# Stepwise substitutions in a nanobody directed at a GNAT family protein

The target was a GNAT family protein from Bacillales, possibly a single domain of it: MHPDYWGKGIATEVANLLVNFGFKELHLHRIYATCDPRNIGSAKVLNKVGMTQEGRLRDALLIKDGWRDSLVFGILQHEWELTSS

Starting nanobody, numbered sequentially rather than by an antibody scheme: QVQLVESGGGLVQAGGSLRLSCAASGSISHALGVGWYRQAPGKQRELVAAIFLDFLFIYADSVKGRFTLSRDNAKNTVYLQMNSLKPEDTAVYYCNVQDPGSYWGQGTQVTVSS

Predicted starting complex, target first:
């Protein structure tokens, strides 16, 4: 799904619902995500849902145009409880 | 309507690896979510790994660091690379696509012997 089809607010709302589902219904301790560093919109969504950037993996994904880095974000269950109330 | 066919399951010794594939009958490049769930005997189906919104990867705590989700949109295929397998990973593994309806494969058995 291309992020440009939705406004940034809608993507953030959907991402929030998915994170809430993972902690509340699936009882996860930790959720993590990756995104392309050039996809500033996705990184902003991940920050807005309370995830913390944990690193950048160099040449993590090979695609048609060459290698791409991946940003790594994470959020812990206890951090989610502090930000979701 | 999308049909999903899983493959790559089987019997493997603990510490081994398997790669599951899920071939979709149509395009999955615009799906809201694609991923894998599993169900062990007597337990509820649980999320293993999924990609939502093309960038949000969610892994169950029990598999992170060992399992890697990927996909090839040109082949309409989703993969689950499973490394360092444990007997606790024994289950039927189901492919799932959300678009906007929910579609499930029929499952592939993974059995990990000690």
């Amino acid at each position: 799904m291309h992020p440009d089809y939705w406004g940034k607010g809608i993507a953030t709302e959907v991402a929030n619902l998915l994170v809430n589902f993972g902690f509340k219904e699936l009882h996860l301790h930790r959720i993590y995500a990756t995104c392309d560093p050039r996809n500033i919109g996705s990184a902003k969504v991940l920050n807005k849902v309370g995830m913390t950037q944990e690193g950048r993996l160099r040449d993590a994904l090979l695609i048609k145009d060459g290698w791409r880095d991946s940003l790594v974000f994470g959020i812990l269950q206890h951090e989610w409880e502090l930000t979701s109330s | 309507q999308v049909q999903l066919v899983e493959s790559g399951g089987g019997l493997v010794q603990a510490g081994g690896s398997l790669r599951l594939s899920c071939a979709a009958s149509g395009s999955i490049s615009h799906a809201l979510g694609v991923g894998w769930y599993r169900q062990a005997p007597g337990k509820q189906r649980e999320l293993v790994a999924a990609i939502f919104l093309d960038f949000l990867f969610i892994y169950a705590d029990s598999v992170k660091g060992r399992f890697t989700l990927s996909r090839d949109n040109a082949k309409n295929t989703v993969y689950l690379q499973m490394n360092s397998l444990k007997p606790e990973d024994t289950a039927v593994y189901y492919c799932n696509v959300q678009d906007p309806g929910s579609y499930w494969g029929q499952g592939t058995q993974v059995t990990v012997s000690s």

All structures and binding effects described here were predicted by a model, and experiments might show otherwise.

## 1. S29V

The CDR1 substitution S29V was predicted to be neutral. The backbone of binder Ser29 had formed a hydrogen bond with that of target Met1, whereas valine made no lasting contact. This bond apparently contributed little, and the starting sequence remained the working design.

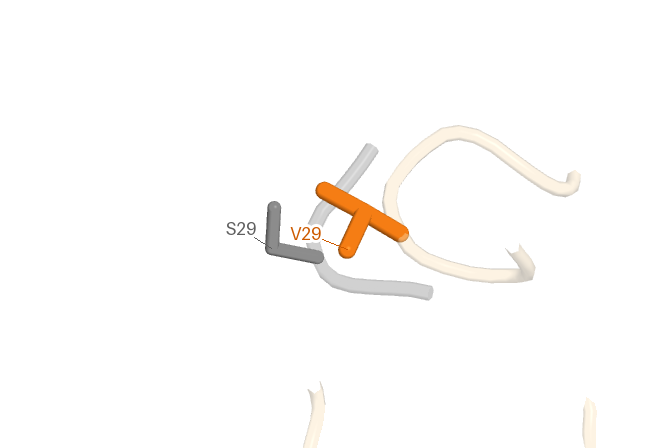
S29V is shown with the old side chain in gray and the new in orange; target residues, blue in the close-ups, are too distant to appear here. The close-ups each come from a single predicted structure, whose polar contacts are dashed; some don't hold up in repeat predictions, and the text doesn't count them.

## 2. F55I and F57L

Together, F55I and F57L in CDR2 scored below the working design and were dropped. Binder Phe55 had rested against target Ser42, Val45 and Leu46, and binder Phe57 against target Thr34. With both rings replaced by smaller aliphatic groups, the nanobody could not be placed reliably on the target. Either substitution could have been responsible.

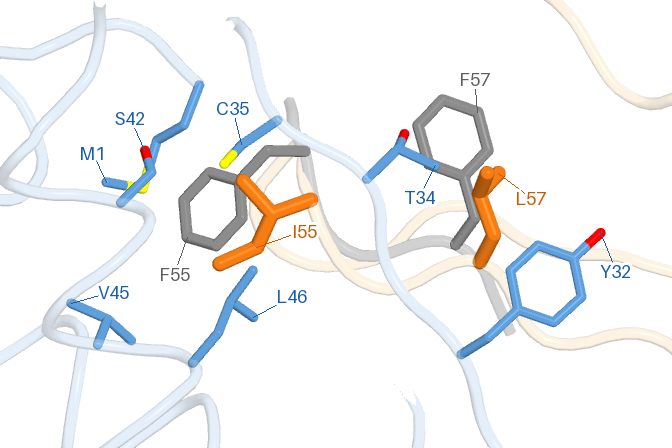
F55I and F57L are shown with target Met1, Tyr32, Thr34, Cys35, Ser42, Val45 and Leu46.

## 3. L53M and Y59F

The CDR2 pair L53M and Y59F was predicted to be advantageous, and both entered the working design. Binder Met53 kept the leucine's contacts with target Trp6, Val14 and Ala15, while binder Phe59 stayed against target Tyr32, suggesting that the lost hydroxyl was dispensable.

Elsewhere, binder Lys64 no longer lay close to the similarly charged target Arg30. Relief of that repulsion, or a better fit of flexible methionine against the nonpolar surface, may have helped, but this step did not separate the two substitutions.

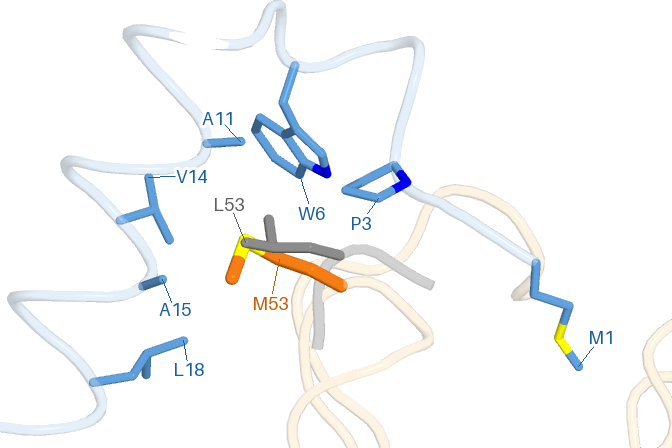
L53M is shown with nearby target residues, including Trp6, Ala11, Val14, Ala15 and Leu18.

## 4. F57H and I58F

With F57H and I58F in CDR2, the variant scored far above the working design and replaced it. Binder His57 retained the backbone hydrogen bond and packing with target Tyr32, gained contact with target Ala33, and formed a hydrogen bond to target Thr34, which phenylalanine had only leaned against. Binder Ile58 had merely grazed target Leu18, Leu26, Leu28 and Ile31, whereas Phe58 packed against all four and against target Gly22.

The larger ring probably filled a hydrophobic hollow between a target helix and strand, where glycine left room, while histidine offered the threonine a polar partner. The gain belonged to the pair, and came despite binder Asp61 losing its contacts with target Leu28 and His29.

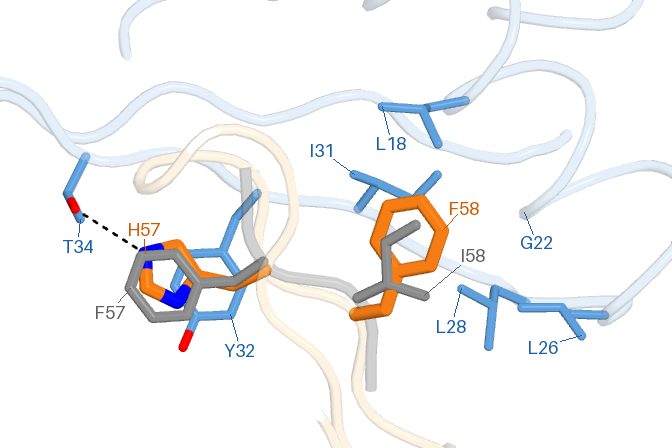
F57H and I58F are shown with target Leu18, Gly22, Leu26, Leu28, Ile31, Tyr32 and Thr34.

## 5. F52V and F55L

Combining F52V and F55L in CDR2 was predicted to be severely damaging. Binder Phe52 had covered target Leu18, and binder Phe55 had touched target Leu46 while pairing its backbone with target Thr34. No dependable binding arrangement emerged for the variant. Valine may have been too short to reach the helix from position 52, although its effect was not isolated.

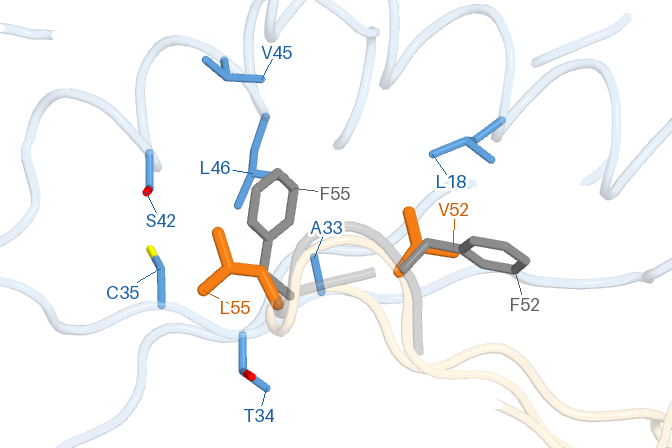
F52V and F55L are overlaid on the earlier pose, near target residues including Leu18, Thr34 and Leu46.

## 6. M53L

The reversion M53L scored below the working design, so methionine stayed. Leucine at binder position 53 still met target Val14, Ala15 and Leu18 and added target Trp6, but it lost target Ala11. This single substitution supported a role for methionine in step 3, perhaps because an unbranched chain followed the helix surface more closely.

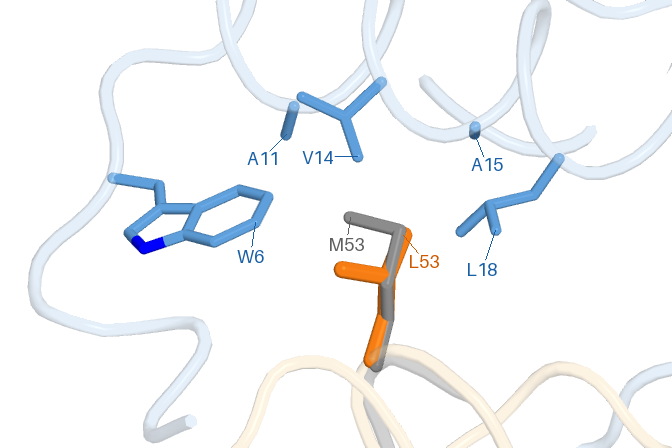
M53L is shown with target Trp6, Ala11, Val14, Ala15 and Leu18.

## 7. L32K and L56R

A variant carrying L32K in CDR1 and L56R in CDR2 scored far below the working design. Binder Leu32 had lightly brushed target Val14 and Leu18, and binder Leu56 had nestled against target Ala15, Leu18 and Met51. The new complex was too uncertain for contacts to be assigned. Placing positive charges against these nonpolar residues probably cost hydration without providing a salt bridge in return.

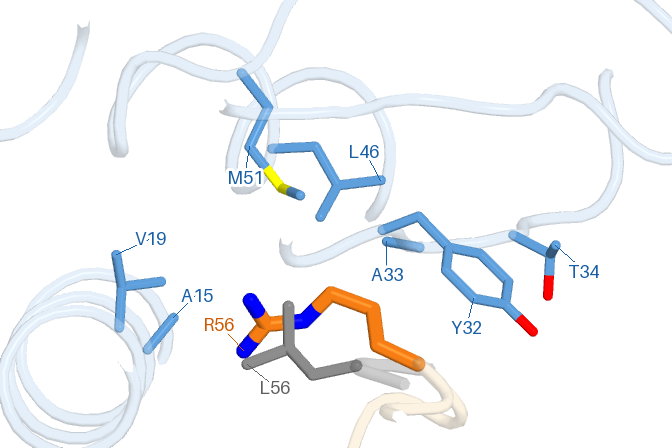
L56R is overlaid on the earlier pose, near target residues including Ala15, Val19 and Met51.

## 8. F55P

On its own, F55P was predicted to be highly damaging. The main chain of binder Phe55 had been hydrogen-bonded to that of target Thr34, and the proline variant had no trustworthy pose. Proline lacks an amide hydrogen and restricts backbone geometry, so it plausibly disrupted the pairing of CDR2 with the target strand.

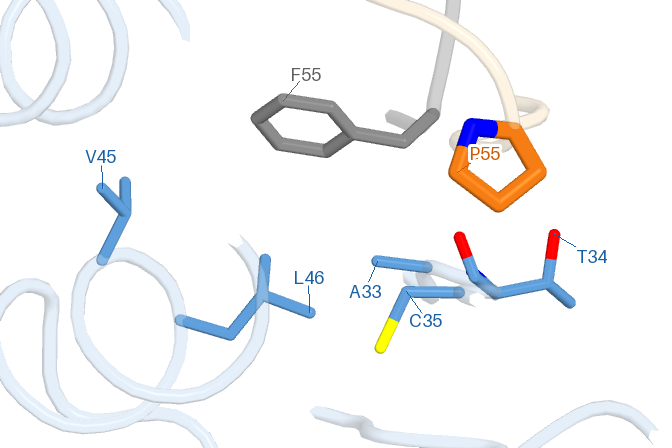
F55P is overlaid on the earlier pose beside target Ala33, Thr34, Cys35, Val45 and Leu46.

## 9. G33S and P100Y

G33S in CDR1, combined with P100Y in CDR3, scored far below the working design. Neither position touched the target consistently before or after, so direct contacts did not explain the result.

Among other shifts, binder Met53 lost target Ala11 and Ala15, and binder Leu47 lost target Leu26, although binder Asp61 regained its hydrogen bond to target His29. Because glycine and proline strongly influence backbone shape, an indirect conformational effect was possible.

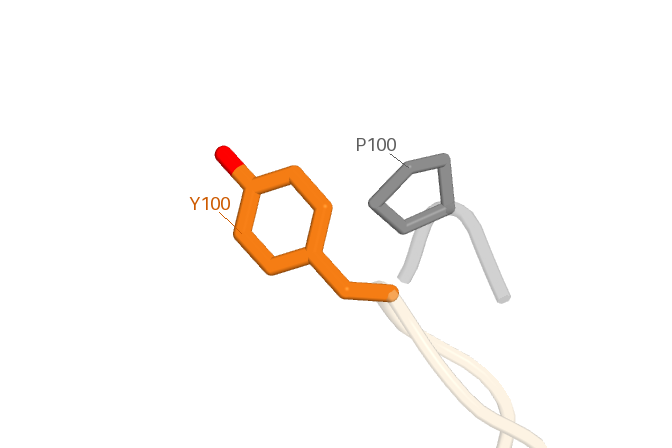
P100Y is shown with no target residue near enough to be drawn.

## 10. F55L and F58I

Pairing F55L with the reversion F58I was predicted to be strongly damaging. Binder Leu55 kept the backbone bond to target Thr34, and its side chain met target Ser42 instead of Leu46. Binder Ile58 again only skimmed the hollow that phenylalanine had occupied. Underfilling this site was a likely cause, consistent with step 4, but a contribution from F55L could not be excluded.

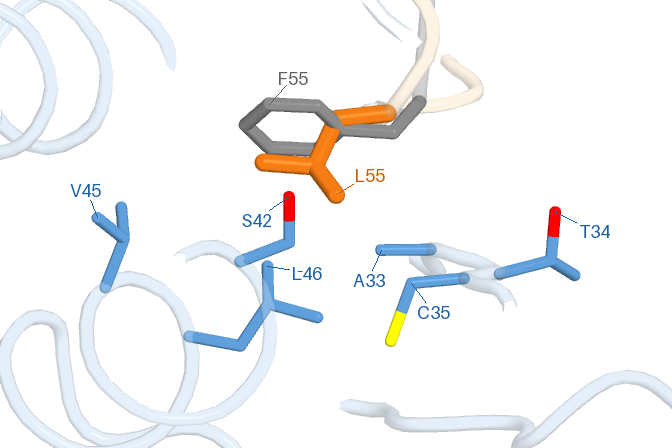
F55L is shown with target Ala33, Thr34, Cys35, Ser42, Val45 and Leu46.

## 11. M53G and F55E

The variant with M53G and F55E scored far below the working design. Its position on the target was unresolved. Glycine removed the side chain that had spanned target Ala11, Val14, Ala15 and Leu18, while glutamate introduced a charge where phenylalanine had met target Leu46. Either change could have undermined this largely nonpolar interface.

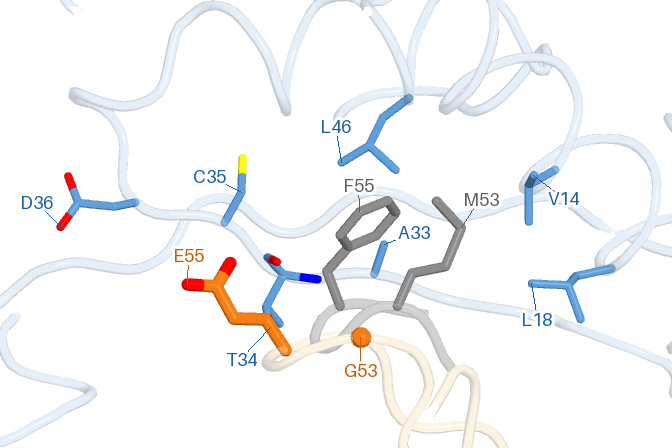
M53G and F55E are overlaid on the earlier pose, near target residues including Val14, Leu18, Thr34 and Leu46.

## 12. M53F

The single substitution M53F was predicted to be very damaging. Binder Phe53 contacted target Trp6, Val14 and Leu18 but lost target Ala11 and Ala15. Binder Leu56 also parted from target Ala15, and the hydrogen bond from binder His57 to target Thr34 disappeared. The rigid ring may have fitted the helix poorly and displaced its CDR2 neighbors, suggesting that hydrophobicity alone was insufficient here.

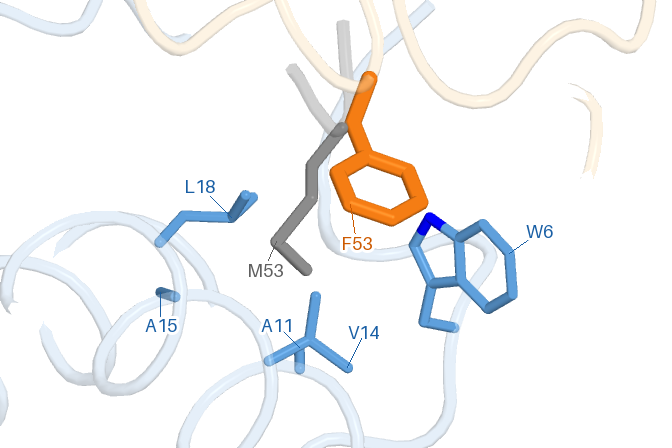
M53F is shown with target Trp6, Ala11, Val14, Ala15 and Leu18.

## 13. F55V

F55V scored above the working design and was carried forward, joining the substitutions from steps 3 and 4. Binder Val55 preserved the backbone bond to target Thr34 and contacted target Trp6 in place of Leu46, while binder Met53 gained target Met1.

An aromatic ring was therefore unnecessary at this position. Compact, beta-branched valine favors extended backbones and may have suited the strand pairing. The related isoleucine had been tried only alongside F57L, so step 2 offered no clean comparison.

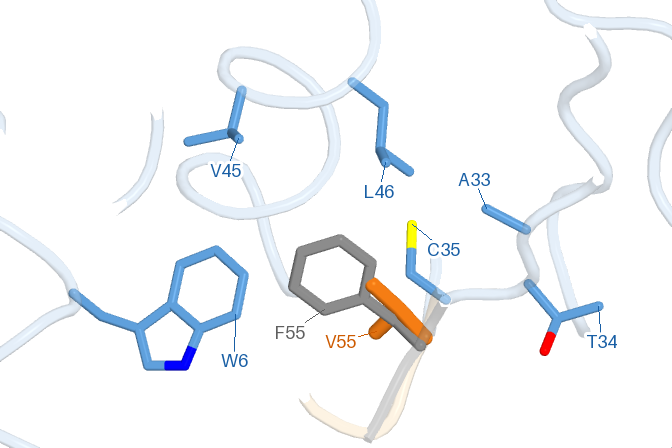
F55V is shown with target Trp6, Ala33, Thr34, Cys35, Val45 and Leu46.

## 14. S29H and L56A

S29H with L56A scored far below the new working design. Binder Ser29 had made only glancing contact with target Met1, whereas binder Leu56 had sat against target Ala15, Leu18 and Met51. The variant could not be positioned with confidence. Since position 29 had tolerated valine, loss of the leucine's hydrophobic bulk seemed the likelier cause, though it was not tested alone.

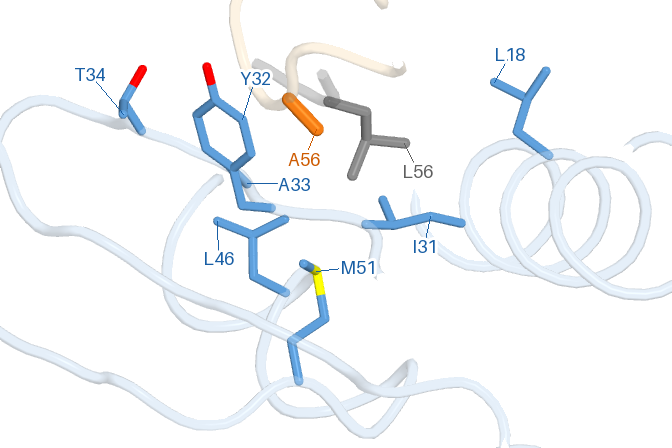
L56A is overlaid on the earlier pose, near target residues including Leu18, Ile31, Leu46 and Met51.

## 15. F58D and F59N

Introducing F58D and F59N was predicted to be severely damaging. Binder Phe58 had filled the hollow around target Gly22, and binder Phe59 had lain against target Tyr32. No reliable complex was obtained with the two short polar side chains. They probably sacrificed nonpolar packing, with aspartate adding the cost of burying a charge.

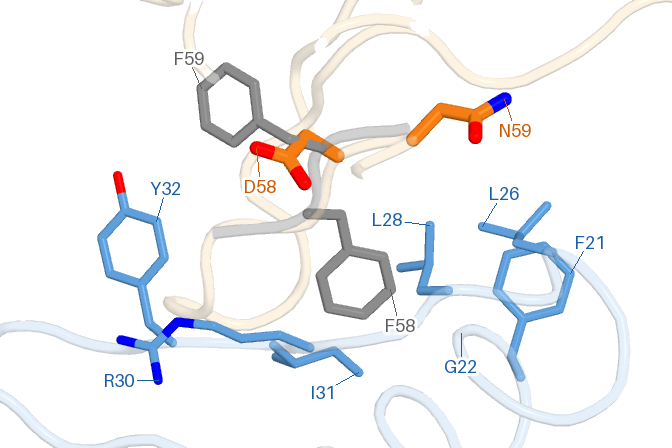
F58D and F59N are overlaid on the earlier pose, near target residues including Gly22, Leu26, Leu28, Ile31 and Tyr32.

## 16. F58M

F58M was predicted to be tolerated, scoring about level with the working design, which kept phenylalanine. Binder Met58 reached target Leu18, Gly22, Leu28 and Ile31, though not Leu26, and binder Met53 lost target Met1. The hollow thus appeared to need a nonpolar side chain of sufficient reach, whether aromatic or not.

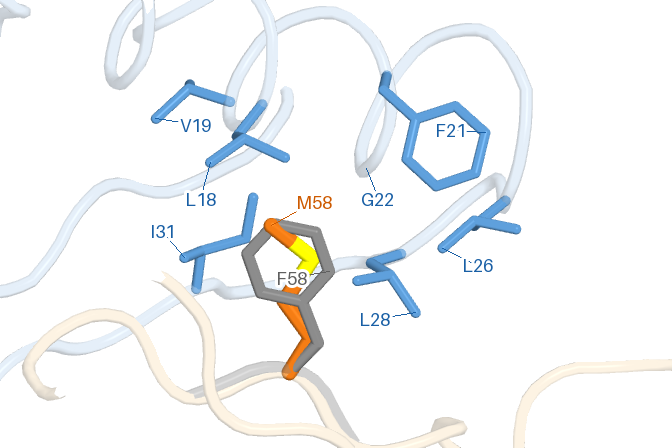
F58M is shown with target Leu18, Val19, Phe21, Gly22, Leu26, Leu28 and Ile31.

## 17. A31N and F58E

Together, A31N in CDR1 and F58E scored far below the working design. Binder Ala31 had scarcely touched target Met1, whereas binder Phe58 had been surrounded by nonpolar target residues. The variant's binding mode was uncertain. Glutamate resembles the tolerated methionine in length, so its charge was the probable difficulty, although A31N may have contributed.

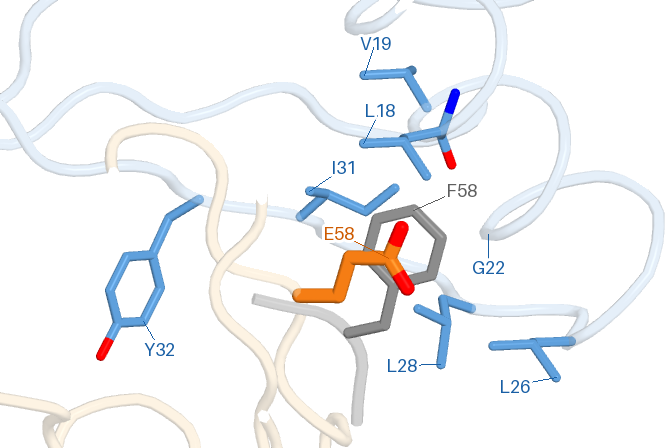
F58E is overlaid on the earlier pose, near target residues including Leu18, Gly22, Leu26, Leu28 and Ile31.

## Final design and target preferences

The best design came from step 13 and carried L53M, F55V, F57H, I58F and Y59F: QVQLVESGGGLVQAGGSLRLSCAASGSISHALGVGWYRQAPGKQRELVAAIFMDVLHFFADSVKGRFTLSRDNAKNTVYLQMNSLKPEDTAVYYCNVQDPGSYWGQGTQVTVSS

It scored far above the starting nanobody, and its interface was predicted with confidence.

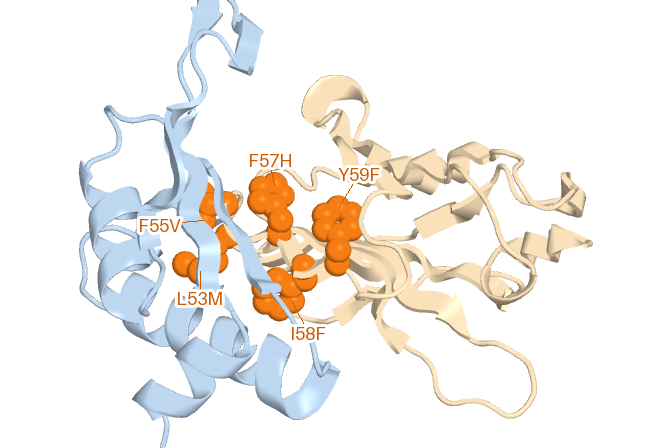
The final complex is shown with the target in pale blue, the binder in pale orange and the side chains that differ from the start as orange spheres.

The predictions favored an interface carried by CDR2, with the backbones of binder positions 55 and 57 paired to target Thr34 and Tyr32. Along this strand, the preferred binder had compact valine at 55, hydrogen-bonding histidine at 57 and an aromatic ring at 59, although the last two were never tested singly. Against the target helix around Leu18, it presented nonpolar side chains: phenylalanine at 52, flexible methionine at 53, leucine at 56, and phenylalanine or methionine at 58.

The predictions disfavored proline at binder position 55 and leucine or phenylalanine at 53. Paired substitutions also argued against charges at 55, 56 or 58, against shortening the side chains at 52, 53, 56 or 58, and against replacing binder Gly33 and Pro100 together, even though neither made steady contact with the target.